# Editing a nanobody against a zinc ribbon-containing protein

The target is a zinc ribbon-containing protein from Enterobacterales, possibly a single domain of it.

Target sequence: MDKVAQYYRELLASLSQQLEQGERNIDTLVEDARQRLLATGDLTPAEVENVTRAVRRDLEEFARSYDESRAQDTDSVFTRMIKESLWQELADITDKTQLEWQEVFKDVNHHGVYSSGEVVGLGNLVCERCHHSLAFYTPETLPLCPECGFDQFQRRPFQ

Starting nanobody, numbered sequentially along the chain: QVQLVESGGGLVQTGGSLRLSCAASGRTSGIAIMGWFRQAPGKEREFVSSINWADGEAFYANSVKGRFTISRDNAKNTVYLQMNSLKAEDTAVYYCAAIQLLAGGGPGDGVKKYWGQGTQVTVSS

Here is the predicted structure of the unmutated complex.
Amino acid sequence: MDKVAQYYRELLASLSQQLEQGERNIDTLVEDARQRLLATGDLTPAEVENVTRAVRRDLEEFARSYDESRAQDTDSVFTRMIKESLWQELADITDKTQLEWQEVFKDVNHHGVYSSGEVVGLGNLVCERCHHSLAFYTPETLPLCPECGFDQFQRRPFQ
Amino acid sequence: QVQLVESGGGLVQTGGSLRLSCAASGRTSGIAIMGWFRQAPGKEREFVSSINWADGEAFYANSVKGRFTISRDNAKNTVYLQMNSLKAEDTAVYYCAAIQLLAGGGPGDGVKKYWGQGTQVTVSS
Repeated sequence: MDKVAQYYRELLASLSQQLEQGERNIDTLVEDARQRLLATGDLTPAEVENVTRAVRRDLEEFARSYDESRAQDTDSVFTRMIKESLWQELADITDKTQLEWQEVFKDVNHHGVYSSGEVVGLGNLVCERCHHSLAFYTPETLPLCPECGFDQFQRRPFQ
Repeated sequence: QVQLVESGGGLVQTGGSLRLSCAASGRTSGIAIMGWFRQAPGKEREFVSSINWADGEAFYANSVKGRFTISRDNAKNTVYLQMNSLKAEDTAVYYCAAIQLLAGGGPGDGVKKYWGQGTQVTVSS
């Protein structure tokens, strides 16, 4: 397991604990994490940016998908997949603390394009050239599209 | 700021083998992916194979699966393409590509792509 994926998992656990304790300012959460990762000396500045950006964007996707799954009151692919993943603890915290994700992400309507080489830990990503779909539930490097080699992806909702 | 130099191309008979190499030099910190593309005359450049640098996960176009193997040597910043059971349709210029993570970029600015000059592979009957 590479060190970026390991730090991603540790960062998510730390952010989950801070959310459980009542922190709701995403910029504070992310900046604290950035400083801690830089202080370790284990990651380059580019790697730190990759991990912190990935976790922030994946939390946004979690928040969106989790709210959608509650509103639909159905057993979705998202709901089944997160039960066996690193995301289950955050789902439990969300329910336990009655966390309102709108307090955390109140000003984000993210239309992000993802580039190969970035880390993704949660998301359904579709190649912009050939529309091949990749699904992520653990932190992995976004590859060049396996079908056509293109390096740009759009996020799509889970089904 | 990354330079890619391919080597190992040449003329080979159908059924033969070649091994391509691509060495990355310059400011190579942050390379996340290296891979190979090819372009035959009159055709668009097409994906051949790639390897994720950190974990070594490899990907292959369907046309080369089972015949080509990509590998890496992290110490030398070098990627290899072992091409076996070569066919006439494998004739092309083969290009190395690399993806590098950069600090301090905005959306879409945090990643840069590089290409080598290409090496000719010719498979004769």

All structures and effects described here are computed predictions, and none has been confirmed by experiment.

## Design 1: A103G

What happens when Ala103, in the binder's CDR3, loses its methyl group?

Prediction: A103G is neutral, and the starting sequence remains the baseline. Ala103 rests against Pro45 and Ala46 in a target helix, whereas glycine only grazes Ala46 and Asn50. Nearby, the binder's Leu101 trades target Gly117 for Glu118. The methyl contact appears dispensable, or the rearrangement makes up for it.

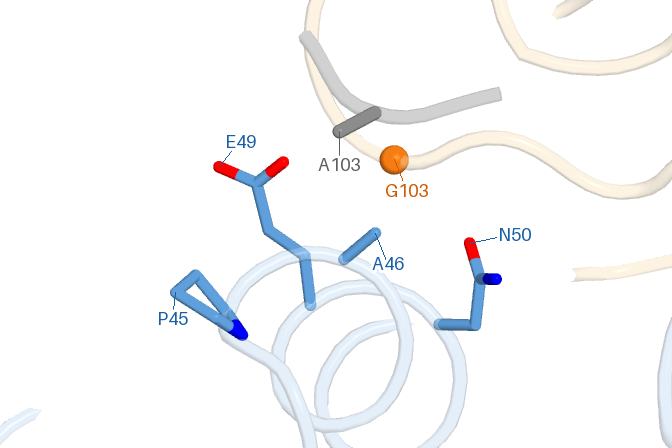
A103G near target Pro45, Ala46, Glu49 and Asn50, with the old side chain in gray, the new one in orange and target residues in blue, as in all close-ups. Only one of the repeated predictions is pictured each time, with dashes for its possible hydrogen bonds; the description keeps to bonds found in a majority of the models.

## Design 2: S50Y and F59Y

How does CDR2 respond to tyrosines at positions 50 and 59?

Prediction: The pair scores far below the baseline and is dropped. The binder's Ser50 lightly touches target Leu144, and its Phe59 lies against Pro143 and Pro146 in the same target loop. With both tyrosines, the nanobody cannot be placed reliably. A large ring at 50 may crowd the loop, or a hydroxyl at 59 may suit the prolines poorly, but the two effects cannot be separated.

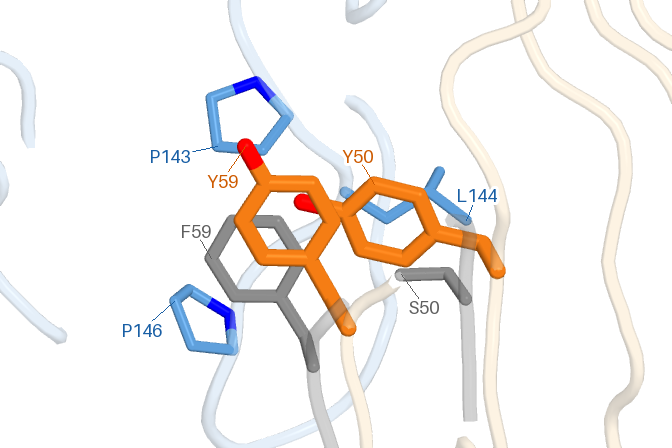
S50Y and F59Y with target Pro143, Leu144 and Pro146.

## Design 3: A32S and G105Y

What follows from a serine at CDR1 position 32 together with a tyrosine at CDR3 position 105?

Prediction: Predicted binding is essentially unchanged, so neither edit is kept. Ser32 preserves alanine's contact with target Gly117 and adds a hydrogen bond to its backbone. Where Gly105 only brushes target Arg53, Tyr105 forms a backbone hydrogen bond with it. The binder's Pro107 also gains contact with target Arg57, and its Gly108 makes a backbone hydrogen bond to target Glu118. These additions bring no net benefit, perhaps because polar groups must give up water to pair.

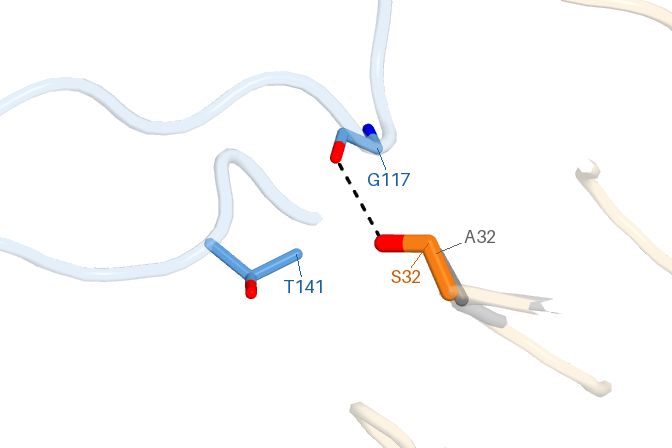
A32S with target Gly117 and Thr141.

## Design 4: N52L

Can leucine stand in for Asn52 in CDR2?

Prediction: N52L is strongly deleterious and is discarded. Asn52 sits against Thr141 on a target strand, and with leucine no dependable binding arrangement emerges. Leucine is similar in size but lacks an amide, which suggests that the site needs asparagine's shape or its ability to hydrogen bond.

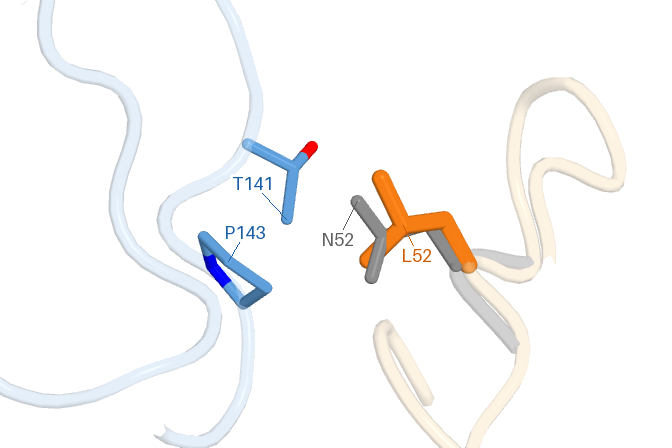
N52L, overlaid on the earlier design's pose, with target Thr141 and Pro143.

## Design 5: G30S

What does a serine do in place of Gly30 in CDR1?

Prediction: Predicted binding is improved, and G30S enters the baseline. Gly30 has no consistent partner, while Ser30 hydrogen bonds to target Thr44, just ahead of the helix that CDR3 touches. The binder's Ile99 also gains contact with target Ser116, and its Leu101 with target Glu47. A small hydroxyl side chain suits a threonine partner, and this link may help seat the neighboring CDR3.

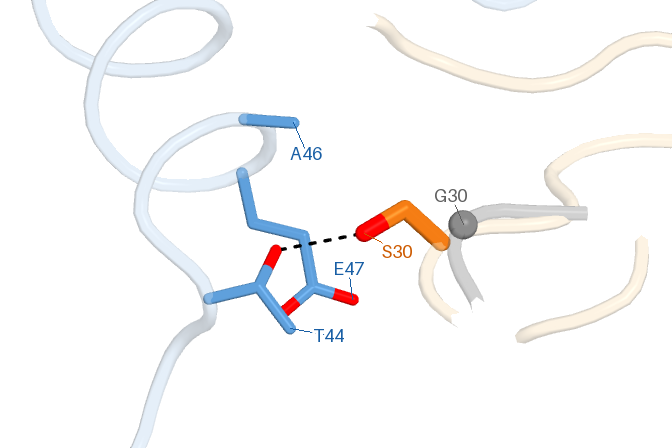
G30S with target Thr44, Ala46 and Glu47.

## Design 6: Q100E and A103V

How does CDR3 fare with glutamate at 100 and valine at 103?

Prediction: The pair scores above the baseline, and both edits are carried forward alongside G30S. Neither Gln100 nor Glu100 touches the target consistently. Val103 keeps alanine's contacts with target Pro45 and Ala46, and the binder's Gly105 gains a backbone hydrogen bond to target Arg53. Valine may fit the helix surface more snugly, or glutamate may influence the loop's shape. Neither edit is tested alone, so the credit belongs to the pair.

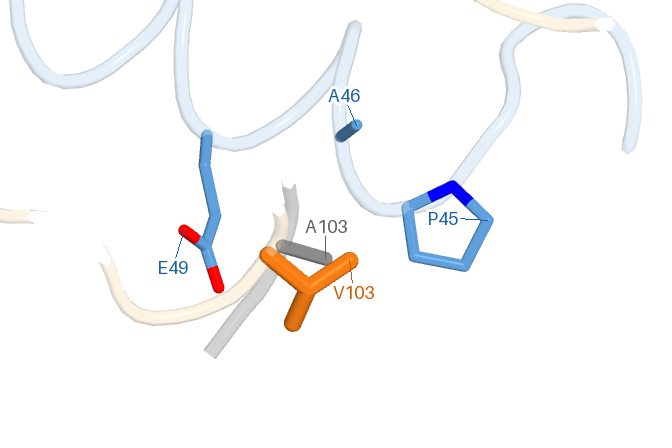
A103V with target Pro45, Ala46 and Glu49.

## Design 7: L102N

What is the effect of a polar asparagine at CDR3 position 102?

Prediction: L102N is deleterious, and leucine stays. Leu102 only skims target Ala46 and Glu49, and asparagine retains just the light touch on Ala46. The larger losses are next door: the binder's Leu101 leaves target Gly117, and the backbone hydrogen bonds from its Gly104 to Glu49 and its Gly105 to Arg53 disappear. Leu102 may therefore matter mainly by shaping CDR3.

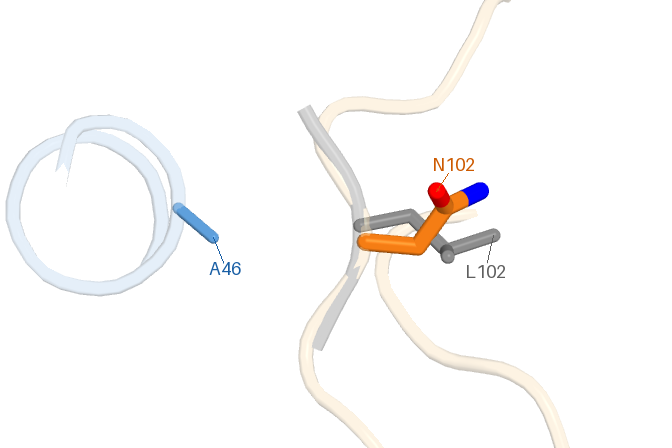
L102N with target Ala46.

## Design 8: D55S

What happens when Asp55 in CDR2 becomes serine?

Prediction: D55S is beneficial and joins G30S, Q100E and A103V in the baseline. Asp55 presses against target Asp2, placing two negative charges close together. The uncharged Ser55 makes only faint contact there. Relief of repulsion is the likely explanation, and it shows how giving up a contact can help.

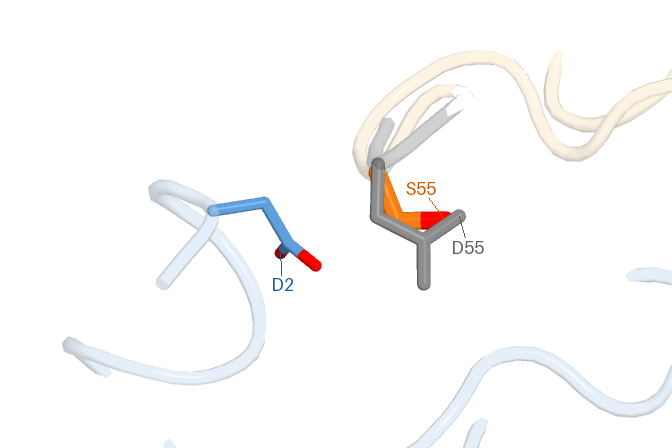
D55S with target Asp2.

## Design 9: L102F

How does an aromatic ring compare with leucine at CDR3 position 102?

Prediction: Predicted binding is sharply reduced, so L102F is not adopted. Phenylalanine grazes target Ala46 but gives up leucine's slight contact with Glu49. The binder's Gly104 loses its backbone hydrogen bond to Glu49, and its Pro107 comes away from target Arg53 and Arg57. Since both asparagine and phenylalanine disturb the loop's contacts, the position seems to need leucine's shape, and hydrophobicity alone is not enough.

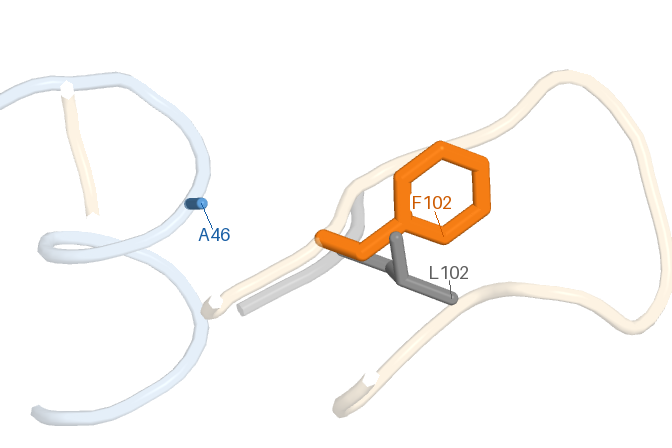
L102F with target Ala46.

## Design 10: I33E

What does a negative charge do at CDR1 position 33?

Prediction: I33E scores far below the baseline and is set aside. Ile33 nestles among target Ser116, Gly117, Thr141, Pro143 and Leu144, bridging two stretches of the chain. With glutamate, the modelled complex has no trustworthy arrangement. None of those neighbors offers a positive charge, so burying a carboxylate in place of a hydrophobic side chain is probably costly.

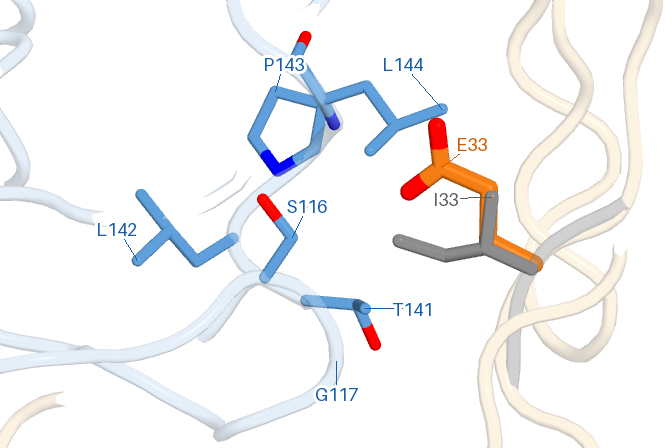
I33E, overlaid on the earlier design's pose, with target Ser116, Gly117, Thr141, Leu142, Pro143 and Leu144.

## Design 11: V103M

How does the longer methionine compare with Val103 in CDR3?

Prediction: V103M is strongly deleterious, and valine is retained. Both side chains lie against target Pro45 and Ala46, so the contacts do not explain the drop. Given that glycine, alanine and valine are all tolerated, the site may simply prefer a compact residue to a long, flexible one.

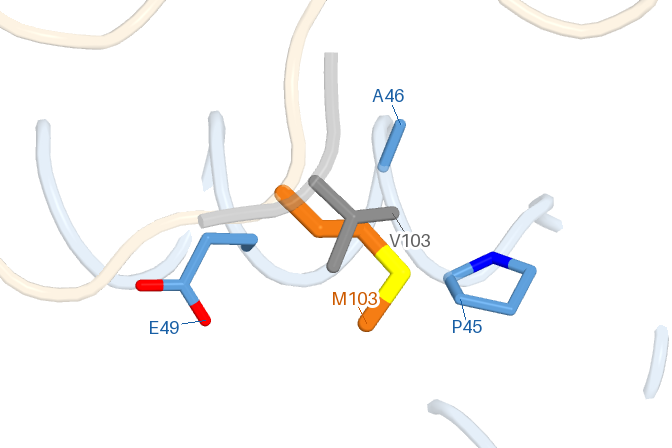
V103M with target Pro45, Ala46 and Glu49.

## Design 12: L101R

What changes when arginine replaces Leu101 in CDR3?

Prediction: Predicted binding is greatly reduced, and the baseline keeps leucine. Leu101 fits between the target helix (Ala46, Glu47 and Asn50) and Gly117. Arginine merely brushes Asn50 and Gly117 and forms no salt bridge with Glu47. The binder's Val111 gains contact with target Ser115, but the Ser30 hydrogen bond to target Thr44 is lost, along with the contacts of binder Ile33 with Gly117 and binder Val103 with Pro45. Despite the acidic neighbor, this spot appears to call for a hydrophobic fit.

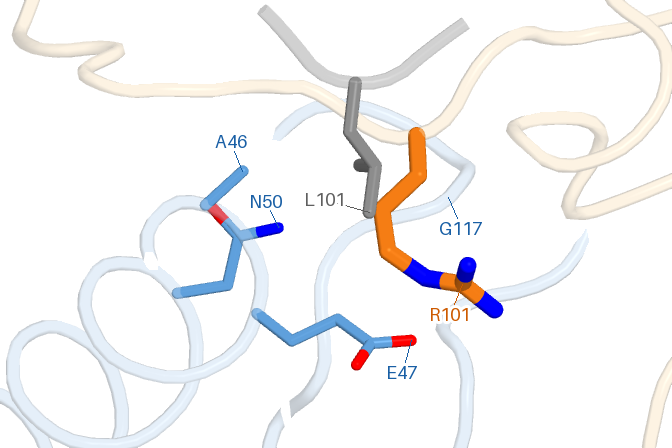
L101R with target Ala46, Glu47, Asn50 and Gly117.

## Design 13: S55F and G105V

What comes of combining phenylalanine at CDR2 position 55 with valine at CDR3 position 105?

Prediction: The pair scores far below the baseline, and both edits are dropped. Phe55 leans on target Asp2 more than serine does, while Val105 loses glycine's backbone hydrogen bond to Arg53 and finds no lasting partner. The nanobody shifts on the target, separating its Ser30 from Thr44, Ala54 from Asp2 and Pro107 from Arg53. Either edit could be responsible. Tyrosine at 105 is tolerated in design 3, so size alone at that position is an unlikely cause.

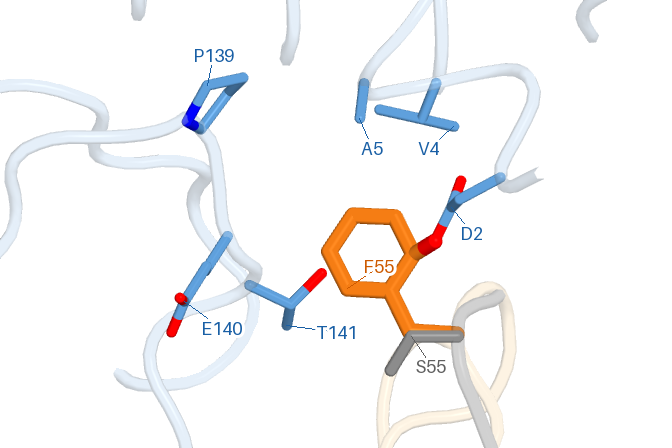
S55F with target Asp2, Val4, Ala5, Pro139, Glu140 and Thr141.

## Design 14: S29V

What is the effect of valine in place of Ser29 in CDR1?

Prediction: S29V is deleterious and is left out. Ser29 lightly touches target Thr44 and Glu47, whereas valine sits more firmly against Thr44 alone. That closer contact does not account for the decline, though this polar edge may be better suited to serine.

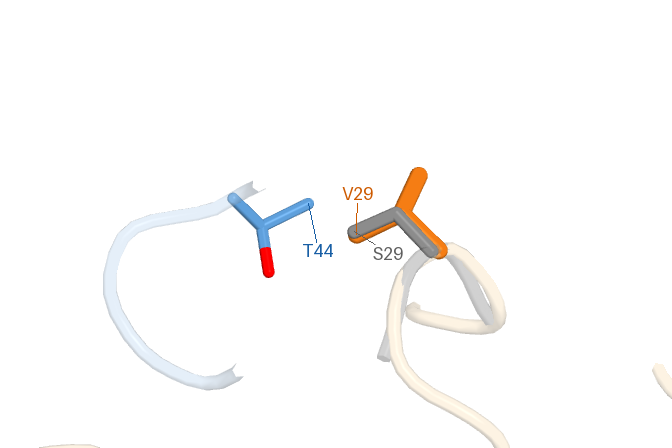
S29V with target Thr44.

## Design 15: L102D

How does aspartate behave at CDR3 position 102?

Prediction: L102D scores below the baseline and is not kept. Aspartate retains leucine's glancing contact with target Ala46 but not the one with Glu49. The binder's Gly105 and Pro107 both lose target Arg53, and its Ile33 loses Gly117. Repulsion from Glu49 could contribute, but the uncharged replacements also fare poorly, making a change in loop shape the more general explanation.

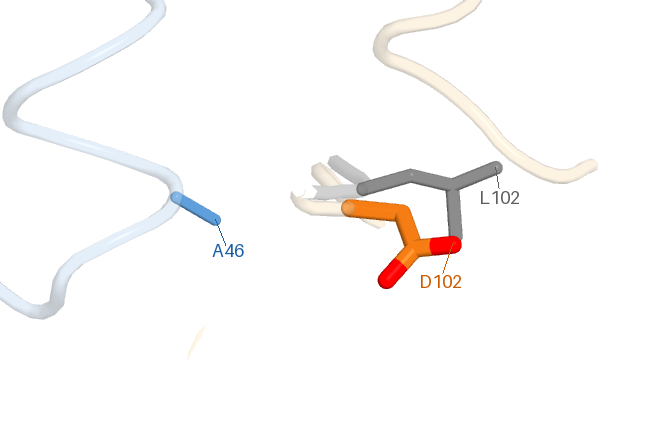
L102D with target Ala46.

## The final design

The best design overall is design 8, which carries G30S, D55S, Q100E and A103V. It scores far above the starting nanobody, and its interface is predicted with confidence.

Final sequence: QVQLVESGGGLVQTGGSLRLSCAASGRTSSIAIMGWFRQAPGKEREFVSSINWASGEAFYANSVKGRFTISRDNAKNTVYLQMNSLKAEDTAVYYCAAIELLVGGGPGDGVKKYWGQGTQVTVSS

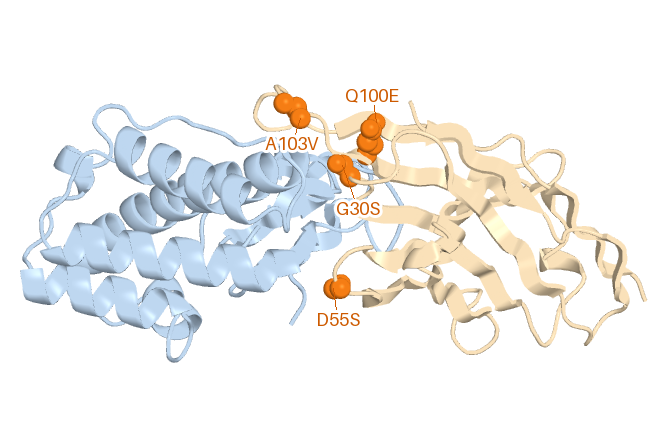
The whole final complex, with the target in pale blue, the binder in pale orange and the side chains that differ from the start as orange spheres.

## What this target wants from a binder

The predictions favor two aliphatic anchors on the binder: Ile33 between the target's Ser116–Gly117 and Thr141–Leu144 stretches, and Leu101 between the target helix and Gly117. The binder's Phe37, Phe47 and Phe59 cover the target loop from Pro143 to Gly149, and its Lys113 forms a salt bridge with target Asp151, although none of these four is tested alone.

Around this core, the predictions favor small polar residues. The binder's Ser30 hydrogen bonds to target Thr44, and its Asn52 to the backbone of Thr141 in the final model. Its Ser55 avoids a like charge beside target Asp2, and serine is preferred to valine at 29.

In CDR3, they favor leucine at 102 and a compact residue at 103, where valine helps in combination with Glu100. These appear to support a loop in which Gly104, Gly105 and Gly108 make backbone hydrogen bonds to the target and Pro107 rests against target Arg53, Arg57 and His111.

The choices to avoid, according to the predictions, are glutamate at 33, arginine at 101, leucine at 52, aspartate at 55, methionine at 103, and asparagine, aspartate or phenylalanine at 102, as well as the pairs S50Y with F59Y and S55F with G105V.